# Side-chain edits to a nanobody against a bacterial zinc-ribbon domain-containing protein

The nanobody covered a largely helical surface of its target, a bacterial zinc-ribbon domain-containing protein. Acidic and basic side chains dominated this surface, with a few hydrophobic residues among them.

Target sequence: MSFLDKVTDAGKGVTGKMQNYSEVNNLRRKILYEEERIIEIFADIGKKYYKNPEEDPQVFRALCEDIDTRRRRIKKMRFELNTLRGFKLCPKCETENSDKNQYCGVCGARLPDIDDADFTSLEDNDYYTESNQIFNADPSNLH

Starting nanobody sequence: DVQLQASGGGSVQAGGSLRLSCVASQNTFRLSAMGWYRQVPGSQRERVALIADTIIDYAGSVEGRFTISRDNAKNSIYLQMNNLKPEDSAVYYCRAVKFDDYWGQGTQVTVSS

Here is the predicted structure of the unmutated complex.
Amino acid sequence: MSFLDKVTDAGKGVTGKMQNYSEVNNLRRKILYEEERIIEIFADIGKKYYKNPEEDPQVFRALCEDIDTRRRRIKKMRFELNTLRGFKLCPKCETENSDKNQYCGVCGARLPDIDDADFTSLEDNDYYTESNQIFNADPSNLH
Amino acid sequence: DVQLQASGGGSVQAGGSLRLSCVASQNTFRLSAMGWYRQVPGSQRERVALIADTIIDYAGSVEGRFTISRDNAKNSIYLQMNNLKPEDSAVYYCRAVKFDDYWGQGTQVTVSS
Repeated sequence: MSFLDKVTDAGKGVTGKMQNYSEVNNLRRKILYEEERIIEIFADIGKKYYKNPEEDPQVFRALCEDIDTRRRRIKKMRFELNTLRGFKLCPKCETENSDKNQYCGVCGARLPDIDDADFTSLEDNDYYTESNQIFNADPSNLH
Repeated sequence: DVQLQASGGGSVQAGGSLRLSCVASQNTFRLSAMGWYRQVPGSQRERVALIADTIIDYAGSVEGRFTISRDNAKNSIYLQMNNLKPEDSAVYYCRAVKFDDYWGQGTQVTVSS
């Protein structure tokens, strides 16, 4: 029995699984689009400052706010993506839990729904998730 | 490269309205920000309005009277100017912010008292 057969047998209804699979791919494309835009905006900020350090500071502030707005969208879309995959991450200990749980099975912290979750707080490394995972592949394989 | 075409300037009396349009060239590209600047002869260009996705900034002198909007499908931005005053008279330039700066040719706005 193949791995795919075991996954299919565990899943409920092919129609439901196909709908979630399509929506997962749609969210992944939206996340990647926002990540690409963030990289382009960082490059624009850097090149504009390099070419003209006397540029109006409000131009830079607007571009930085655009980045943070996109990071908040990504944070929400990742929450939705994980829910479609059947899990939530604990906001305190980051343990995976069933998306049906209201409390973390490890630390007991409340697991919010999408309406209760905080998508406004940003950490310095939040925007590295997909790109960092690629670049954080085992560096020992480089040599 | 981006070419910008600004239009919609003209003469109006104080209290009147104008709508400026700026169309970017047919070459598709992603713009980080776009905006409207204005210049009176002998002065530096000053920012009037700036838009970066959903982030909008207005100069204090035009806030509440001017509205910037963007239509990405048409590669265009607009400036709706209401309750115009003689001090709004200037050449208005659209700008696209990317690796290089791109400026339109400018369109004259003249507001008579």

All structures and binding outcomes were computed, and none was tested by experiment. Residues are numbered sequentially along each chain, not by an antibody scheme. Every edit was made in the nanobody, and each mutant was built on and compared with the reference, the best design up to that point.

## 1. Ser32Val/Lys98Arg

Judged against the starting design, Ser32Val/Lys98Arg conferred diminished predicted binding. Ser32 in CDR1 had hydrogen-bonded to target Asp44, which a valine side chain cannot do, while Lys98 in CDR3 had only grazed target Asp44 and Lys48. The mutant could not be placed reliably on the target, and neither edit was isolated as the cause.

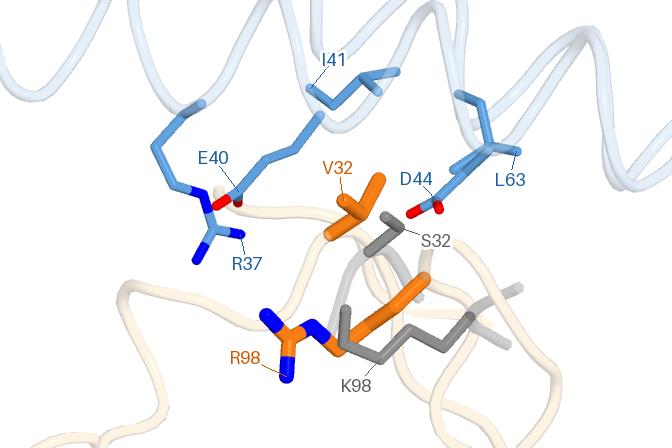
Ser32Val/Lys98Arg near target Glu40, Ile41 and Asp44, with old side chains gray, new ones orange and target residues blue. The close-ups each come from a single predicted structure, whose polar contacts are dashed; the description keeps to bonds found in a majority of the models.

## 2. Arg30Glu/Ser32Asp/Asp100Glu

For Arg30Glu/Ser32Asp/Asp100Glu, the predicted verdict was unfavorable. Arg30 had lain against target Arg37 and formed a salt bridge with Glu40, and Asp100 had paired with target Lys51. No dependable model emerged. Asp32 may have been repelled by target Asp44, formerly the serine's partner, although the other edits could have contributed.

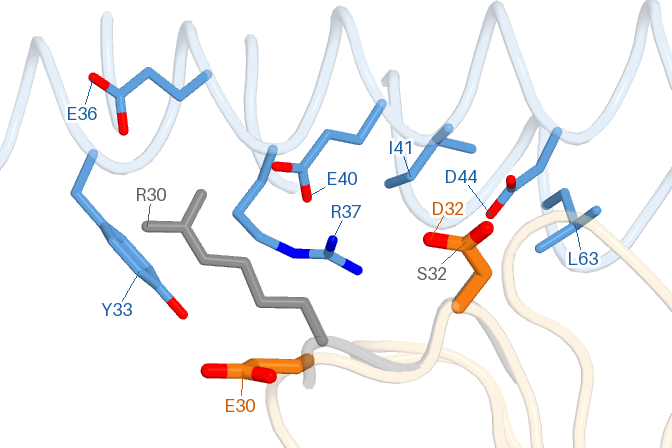
Ser32Asp and Arg30Glu laid onto the earlier design's pose, near target Arg37, Glu40 and Asp44.

## 3. Leu50Thr/Ile55Val

Leu50Thr/Ile55Val was predicted to harm binding. In CDR2, Leu50 had rested on target Val59, and Ile55 on target Ala62, Glu65 and Asp66. Both replacements were smaller, and threonine is also more polar, so hydrophobic contact may have been lost. The mutant's position was too uncertain to confirm this.

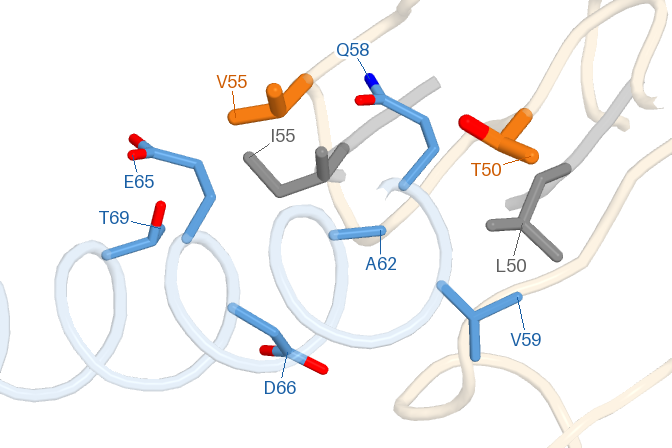
Leu50Thr/Ile55Val near target Val59, Ala62, Glu65 and Asp66.

## 4. Asp53Phe/Arg95Ile/Phe99Tyr

Asp53Phe/Arg95Ile/Phe99Tyr weakened modelled binding relative to the reference. Asp53 had formed salt bridges with target Arg70 and Arg73, close to the like-charged Asp66. Arg95 had paired with target Glu55, and Phe99 had lain across target Ala43, Asp44 and Lys47. With no trustworthy complex, the effects of added bulk and removed charges could not be separated.

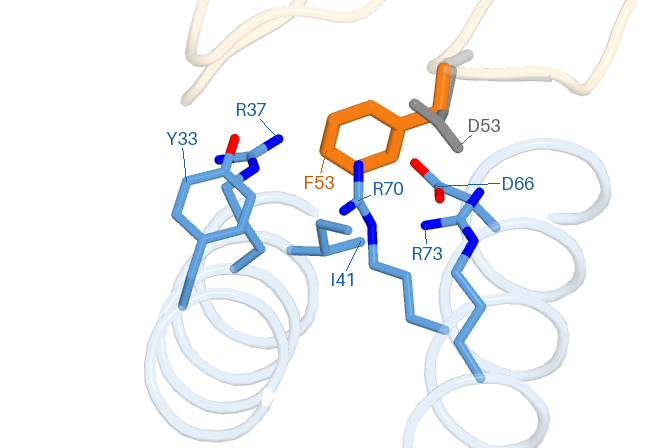
Asp53Phe laid onto the earlier design's pose, near target Asp66, Arg70 and Arg73.

## 5. Ser32Asn/Ile55Val

The computed verdict on Ser32Asn/Ile55Val was unfavorable. Asparagine could in principle have preserved the hydrogen bond to target Asp44, and valine the hydrophobic contact with target Ala62. The binding arrangement was unresolved, however, and the earlier contacts did not explain the decline.

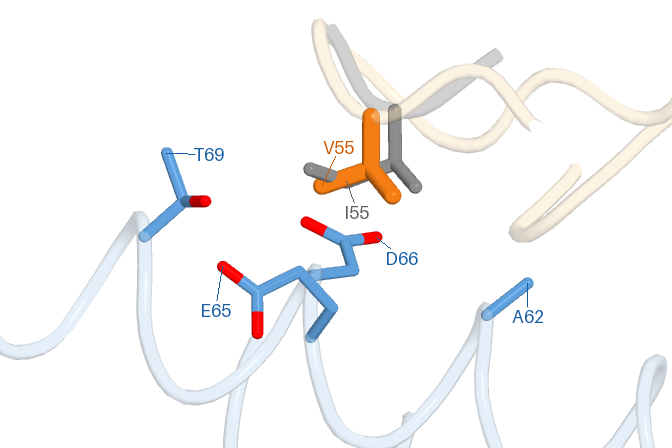
Ile55Val near target Ala62, Glu65, Asp66 and Thr69.

## 6. Val97Ile

For predicted binding, Val97Ile was beneficial, and the mutant became the reference. This CDR3 residue lay against target Lys48 both before and after the edit. The extra carbon of isoleucine probably gave a closer fit to the aliphatic stem of the lysine.

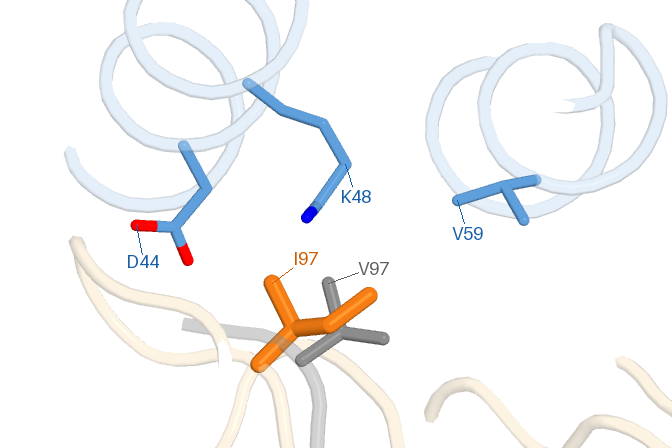
Val97Ile near target Asp44, Lys48 and Val59.

## 7. Ala33Leu/Asp53Gly

Against the new reference, Ala33Leu/Asp53Gly conferred improved modelled binding, and both edits were carried forward. Ala33 in CDR1 had scarcely reached target Leu63, whereas leucine contacted both Val59 and Leu63. Gly53 gave up the salt bridges to target Arg70 and Arg73 but also removed a negative charge beside Asp66.

Elsewhere, nanobody Leu50 gained contact with target Gln58 and nanobody Ala52 with target Ala62, while Ile97 left target Lys48. Better hydrophobic coverage and reduced repulsion were both plausible explanations, and neither was tested alone.

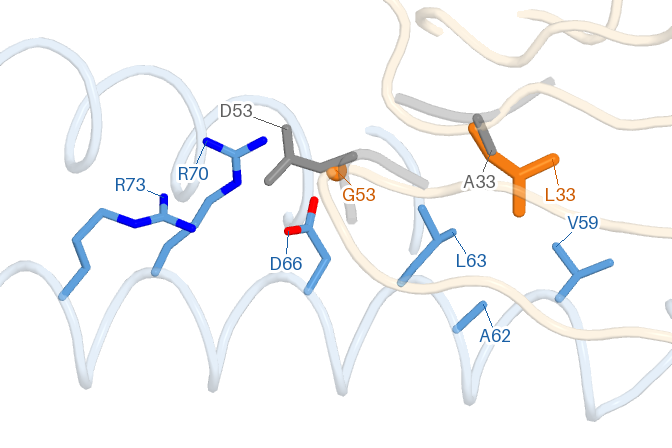
Ala33Leu/Asp53Gly near target Val59, Leu63, Asp66, Arg70 and Arg73.

## 8. Ala52His

For Ala52His, the predicted verdict was strongly unfavorable. The methyl group of Ala52 in CDR2 had sat against target Ala62. The mutant had no well-defined placement, which suggested that an imidazole ring did not fit where the two chains came so close.

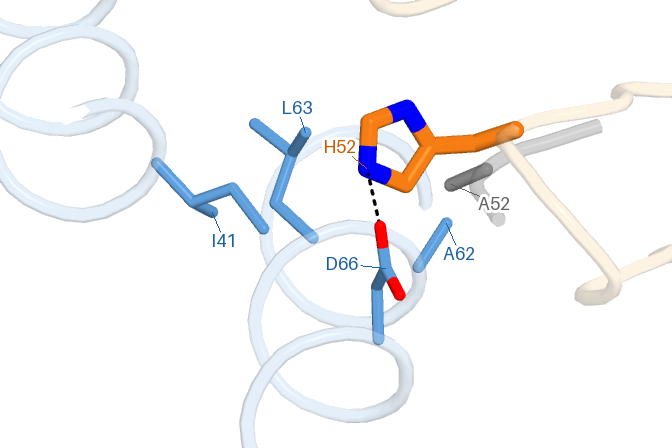
Ala52His near target Ala62, Leu63 and Asp66.

## 9. Ile55Val

Ile55Val alone was essentially inconsequential for computed binding and was not retained. Valine kept the contacts with target Ala62, Glu65 and Asp66. This shifted suspicion in mutants 3 and 5 toward Leu50Thr and Ser32Asn, although those were built on an earlier reference.

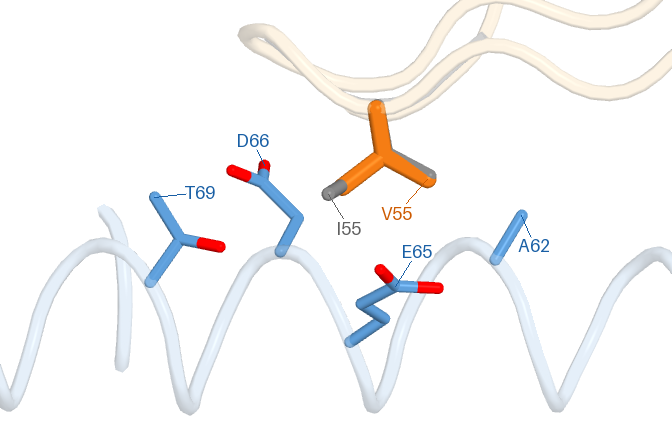
Ile55Val near target Ala62, Glu65 and Asp66.

## 10. Leu50Met/Ile97Asp

Leu50Met/Ile97Asp conferred diminished predicted binding. Methionine maintained the leucine's contacts with target Gln58 and Val59. Ile97 had rested on target Asp44 in this reference, and Asp97 gained a salt bridge to target Lys48 while bringing a like charge close to Asp44. Nanobody Ser32 also fitted less closely against that aspartate, and Phe99 more closely. Repulsion may have outweighed the new ion pair, but a cost from methionine was not excluded.

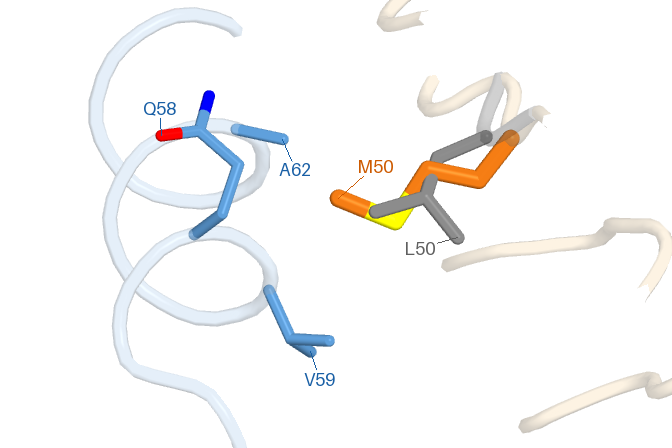
Leu50Met near target Gln58, Val59 and Ala62.

## 11. Ser32Asn/Ala52His

The modelled verdict on Ser32Asn/Ala52His was strongly unfavorable. The edits altered the contacts with target Asp44 and Ala62, respectively, and no credible complex was obtained. Ala52His alone had already caused a large decline, so the result said little about Asn32.

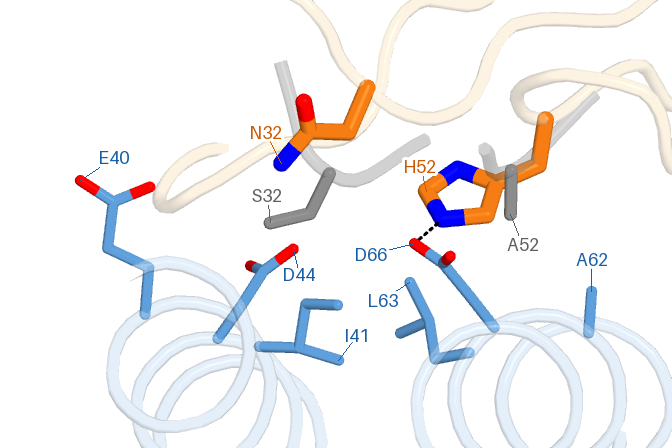
Ser32Asn/Ala52His near target Asp44, Ala62 and Leu63.

## 12. Asp57Thr/Phe99Asp

Asp57Thr/Phe99Asp had little consequence for predicted binding, and the reference stood. Asp57 in CDR2 had hydrogen-bonded to target Gln58, which threonine only brushed. The backbone hydrogen bond at position 99 moved from target Asp44 to Lys51. Ile97 lost contact with target Asp44, and Asp100 lost its salt bridge to target Lys47. The contacts did not reveal why these losses were tolerated.

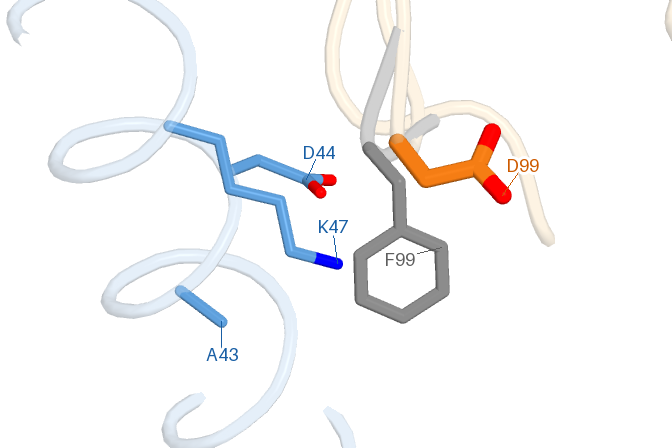
Phe99Asp near target Ala43, Asp44 and Lys47.

## 13. Leu50Glu

Leu50Glu greatly diminished predicted binding, and the mutant could not be positioned with any certainty. Leucine had covered target Gln58 and Val59. A carboxylate against valine would probably lose water without gaining a partner, consistent with the earlier decline in a mutant carrying polar Thr50.

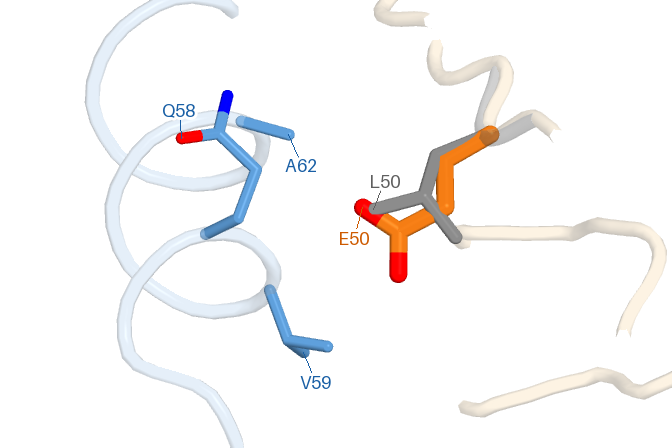
Leu50Glu laid onto the earlier design's pose, near target Gln58, Val59 and Ala62.

## 14. Asp101Gln

For Asp101Gln, the computed verdict was strongly unfavorable. Asp101 in CDR3 had formed a salt bridge with target Lys48 while lying near the like-charged Glu55. Neutral glutamine removed both attraction and repulsion, and left no reliable model. The ion pair apparently mattered more than the repulsion.

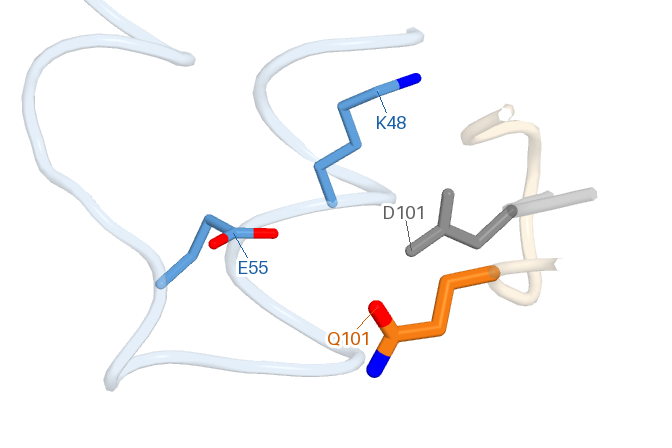
Asp101Gln near target Lys48 and Glu55.

## 15. Ala52Ile/Ile97Lys/Asp100Glu

Ala52Ile/Ile97Lys/Asp100Glu was very harmful to predicted binding, and its orientation on the target was undetermined. Ile52 added bulk facing target Ala62. Lys97 replaced a hydrophobic contact on target Asp44 with a positive charge near Lys48, and Glu100 lengthened the side chain that had paired with target Lys47 and Lys51. Crowding at position 52 would match the histidine result, but any of these edits could have contributed.

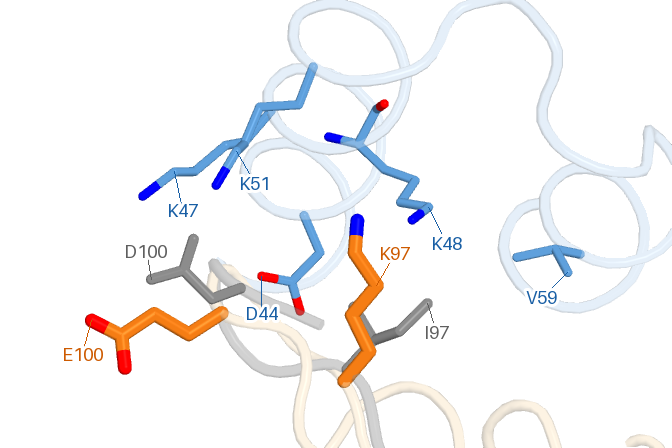
Ile97Lys and Asp100Glu laid onto the earlier design's pose, near target Asp44, Lys47, Lys48 and Lys51.

## 16. Ala52Lys/Ile55Leu

Relative to the reference, Ala52Lys/Ile55Leu sharply reduced modelled binding and gave no convincing complex. Lysine put a long, charged side chain opposite target Ala62, and leucine changed the branching against target Ala62, Glu65 and Asp66. Crowding at position 52 was again the likelier cause, though Leu55 was never tested alone.

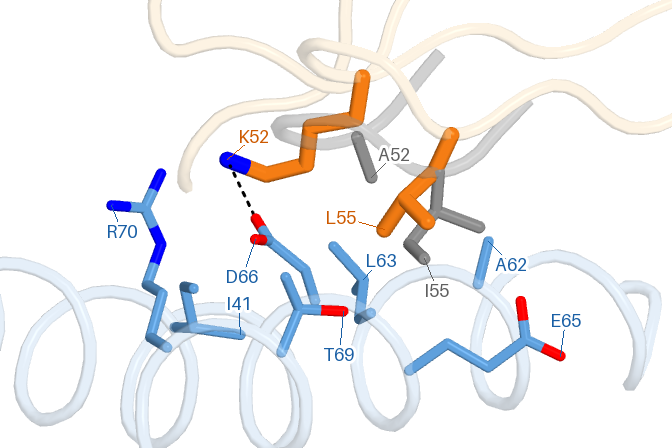
Ala52Lys/Ile55Leu near target Ala62, Leu63, Glu65 and Asp66.

## 17. Asp57Glu

The predicted verdict on Asp57Glu was neutral, and the edit was not kept. The longer glutamate still touched target Gln58 but no longer hydrogen-bonded to it. Together with mutant 12, this suggested that the bond contributed little.

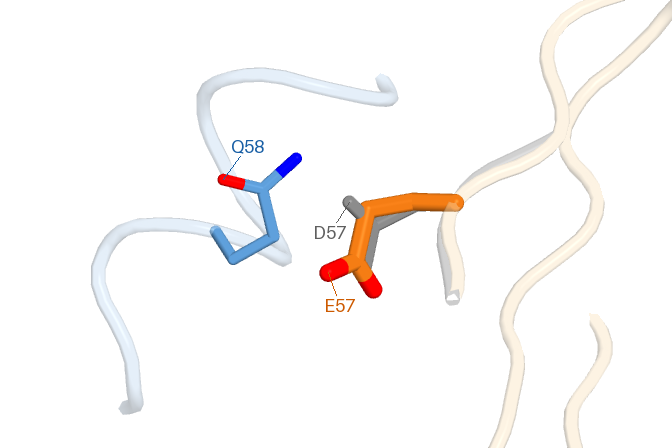
Asp57Glu near target Gln58.

## 18. Arg30Asp/Ser32His/Ile55Val

For predicted binding, Arg30Asp/Ser32His/Ile55Val was beneficial, and all three edits were retained. In the reference, Arg30 had sat near the like-charged target Arg37, and aspartate turned this repulsion into a salt bridge. His32 preserved the hydrogen bond to target Asp44 and extended contact to Glu40 and Ile41. Nanobody Phe99 settled against target Glu40 and Asp44, while Ile97 returned from Asp44 to Lys48.

Val55 kept the isoleucine's contacts and had been neutral alone. The gain therefore probably came from one or both CDR1 edits.

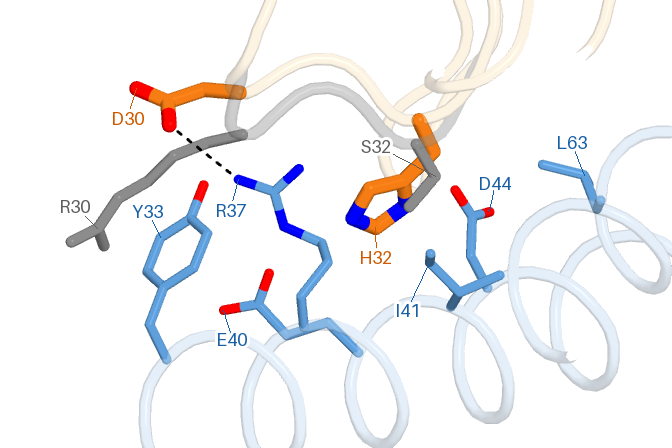
Arg30Asp and Ser32His near target Arg37, Glu40, Ile41 and Asp44.

## The final design and the target's preferences

Mutant 18 was the best design overall. It carried Arg30Asp/Ser32His/Ala33Leu/Asp53Gly/Ile55Val/Val97Ile, had a confidently modelled interface, and was predicted to bind far better than the starting nanobody.

Final nanobody sequence: DVQLQASGGGSVQAGGSLRLSCVASQNTFDLHLMGWYRQVPGSQRERVALIAGTVIDYAGSVEGRFTISRDNAKNSIYLQMNNLKPEDSAVYYCRAIKFDDYWGQGTQVTVSS

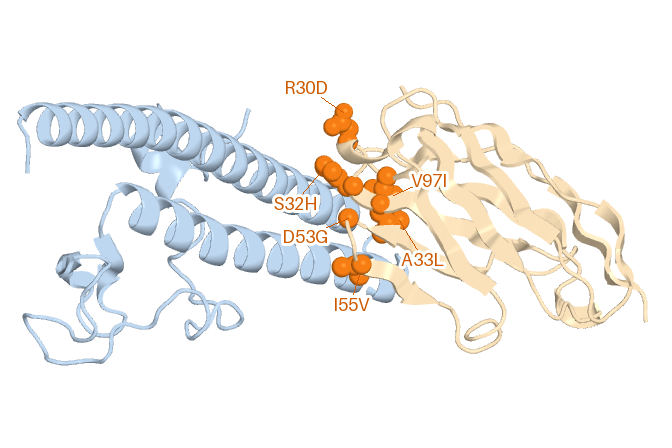
The whole final complex, with the target pale blue, the nanobody pale orange and side chains that differ from the start shown as orange spheres.

The predictions favored hydrophobic cover for target Val59, Ala62 and Leu63, supplied by nanobody Leu33, Leu50, a small Ala52 and either valine or isoleucine at position 55. They also favored Ile97 against the stem of target Lys48. His32, introduced only in combination, offered both a ring to cover target Glu40 and Ile41 and a hydrogen bond to Asp44.

Around these contacts, the favored design matched the target's charges. Nanobody Asp101 paired with target Lys48, the ion pair best supported by a single edit. Asp30 met target Arg37, Asp100 met Lys47 and Lys51, and nanobody Arg47 and Arg95 met target Asp56 and Glu55. The salt bridges from position 53 proved dispensable alongside Leu33, and positions 57 and 99 tolerated the changes made in mutants 12 and 17.

The predictions argued most clearly against bulk at position 52, an acidic residue at position 50 and loss of the charge at position 101. On evidence from combined edits only, they also disfavored charged residues at position 97 and valine, aspartate or asparagine at position 32.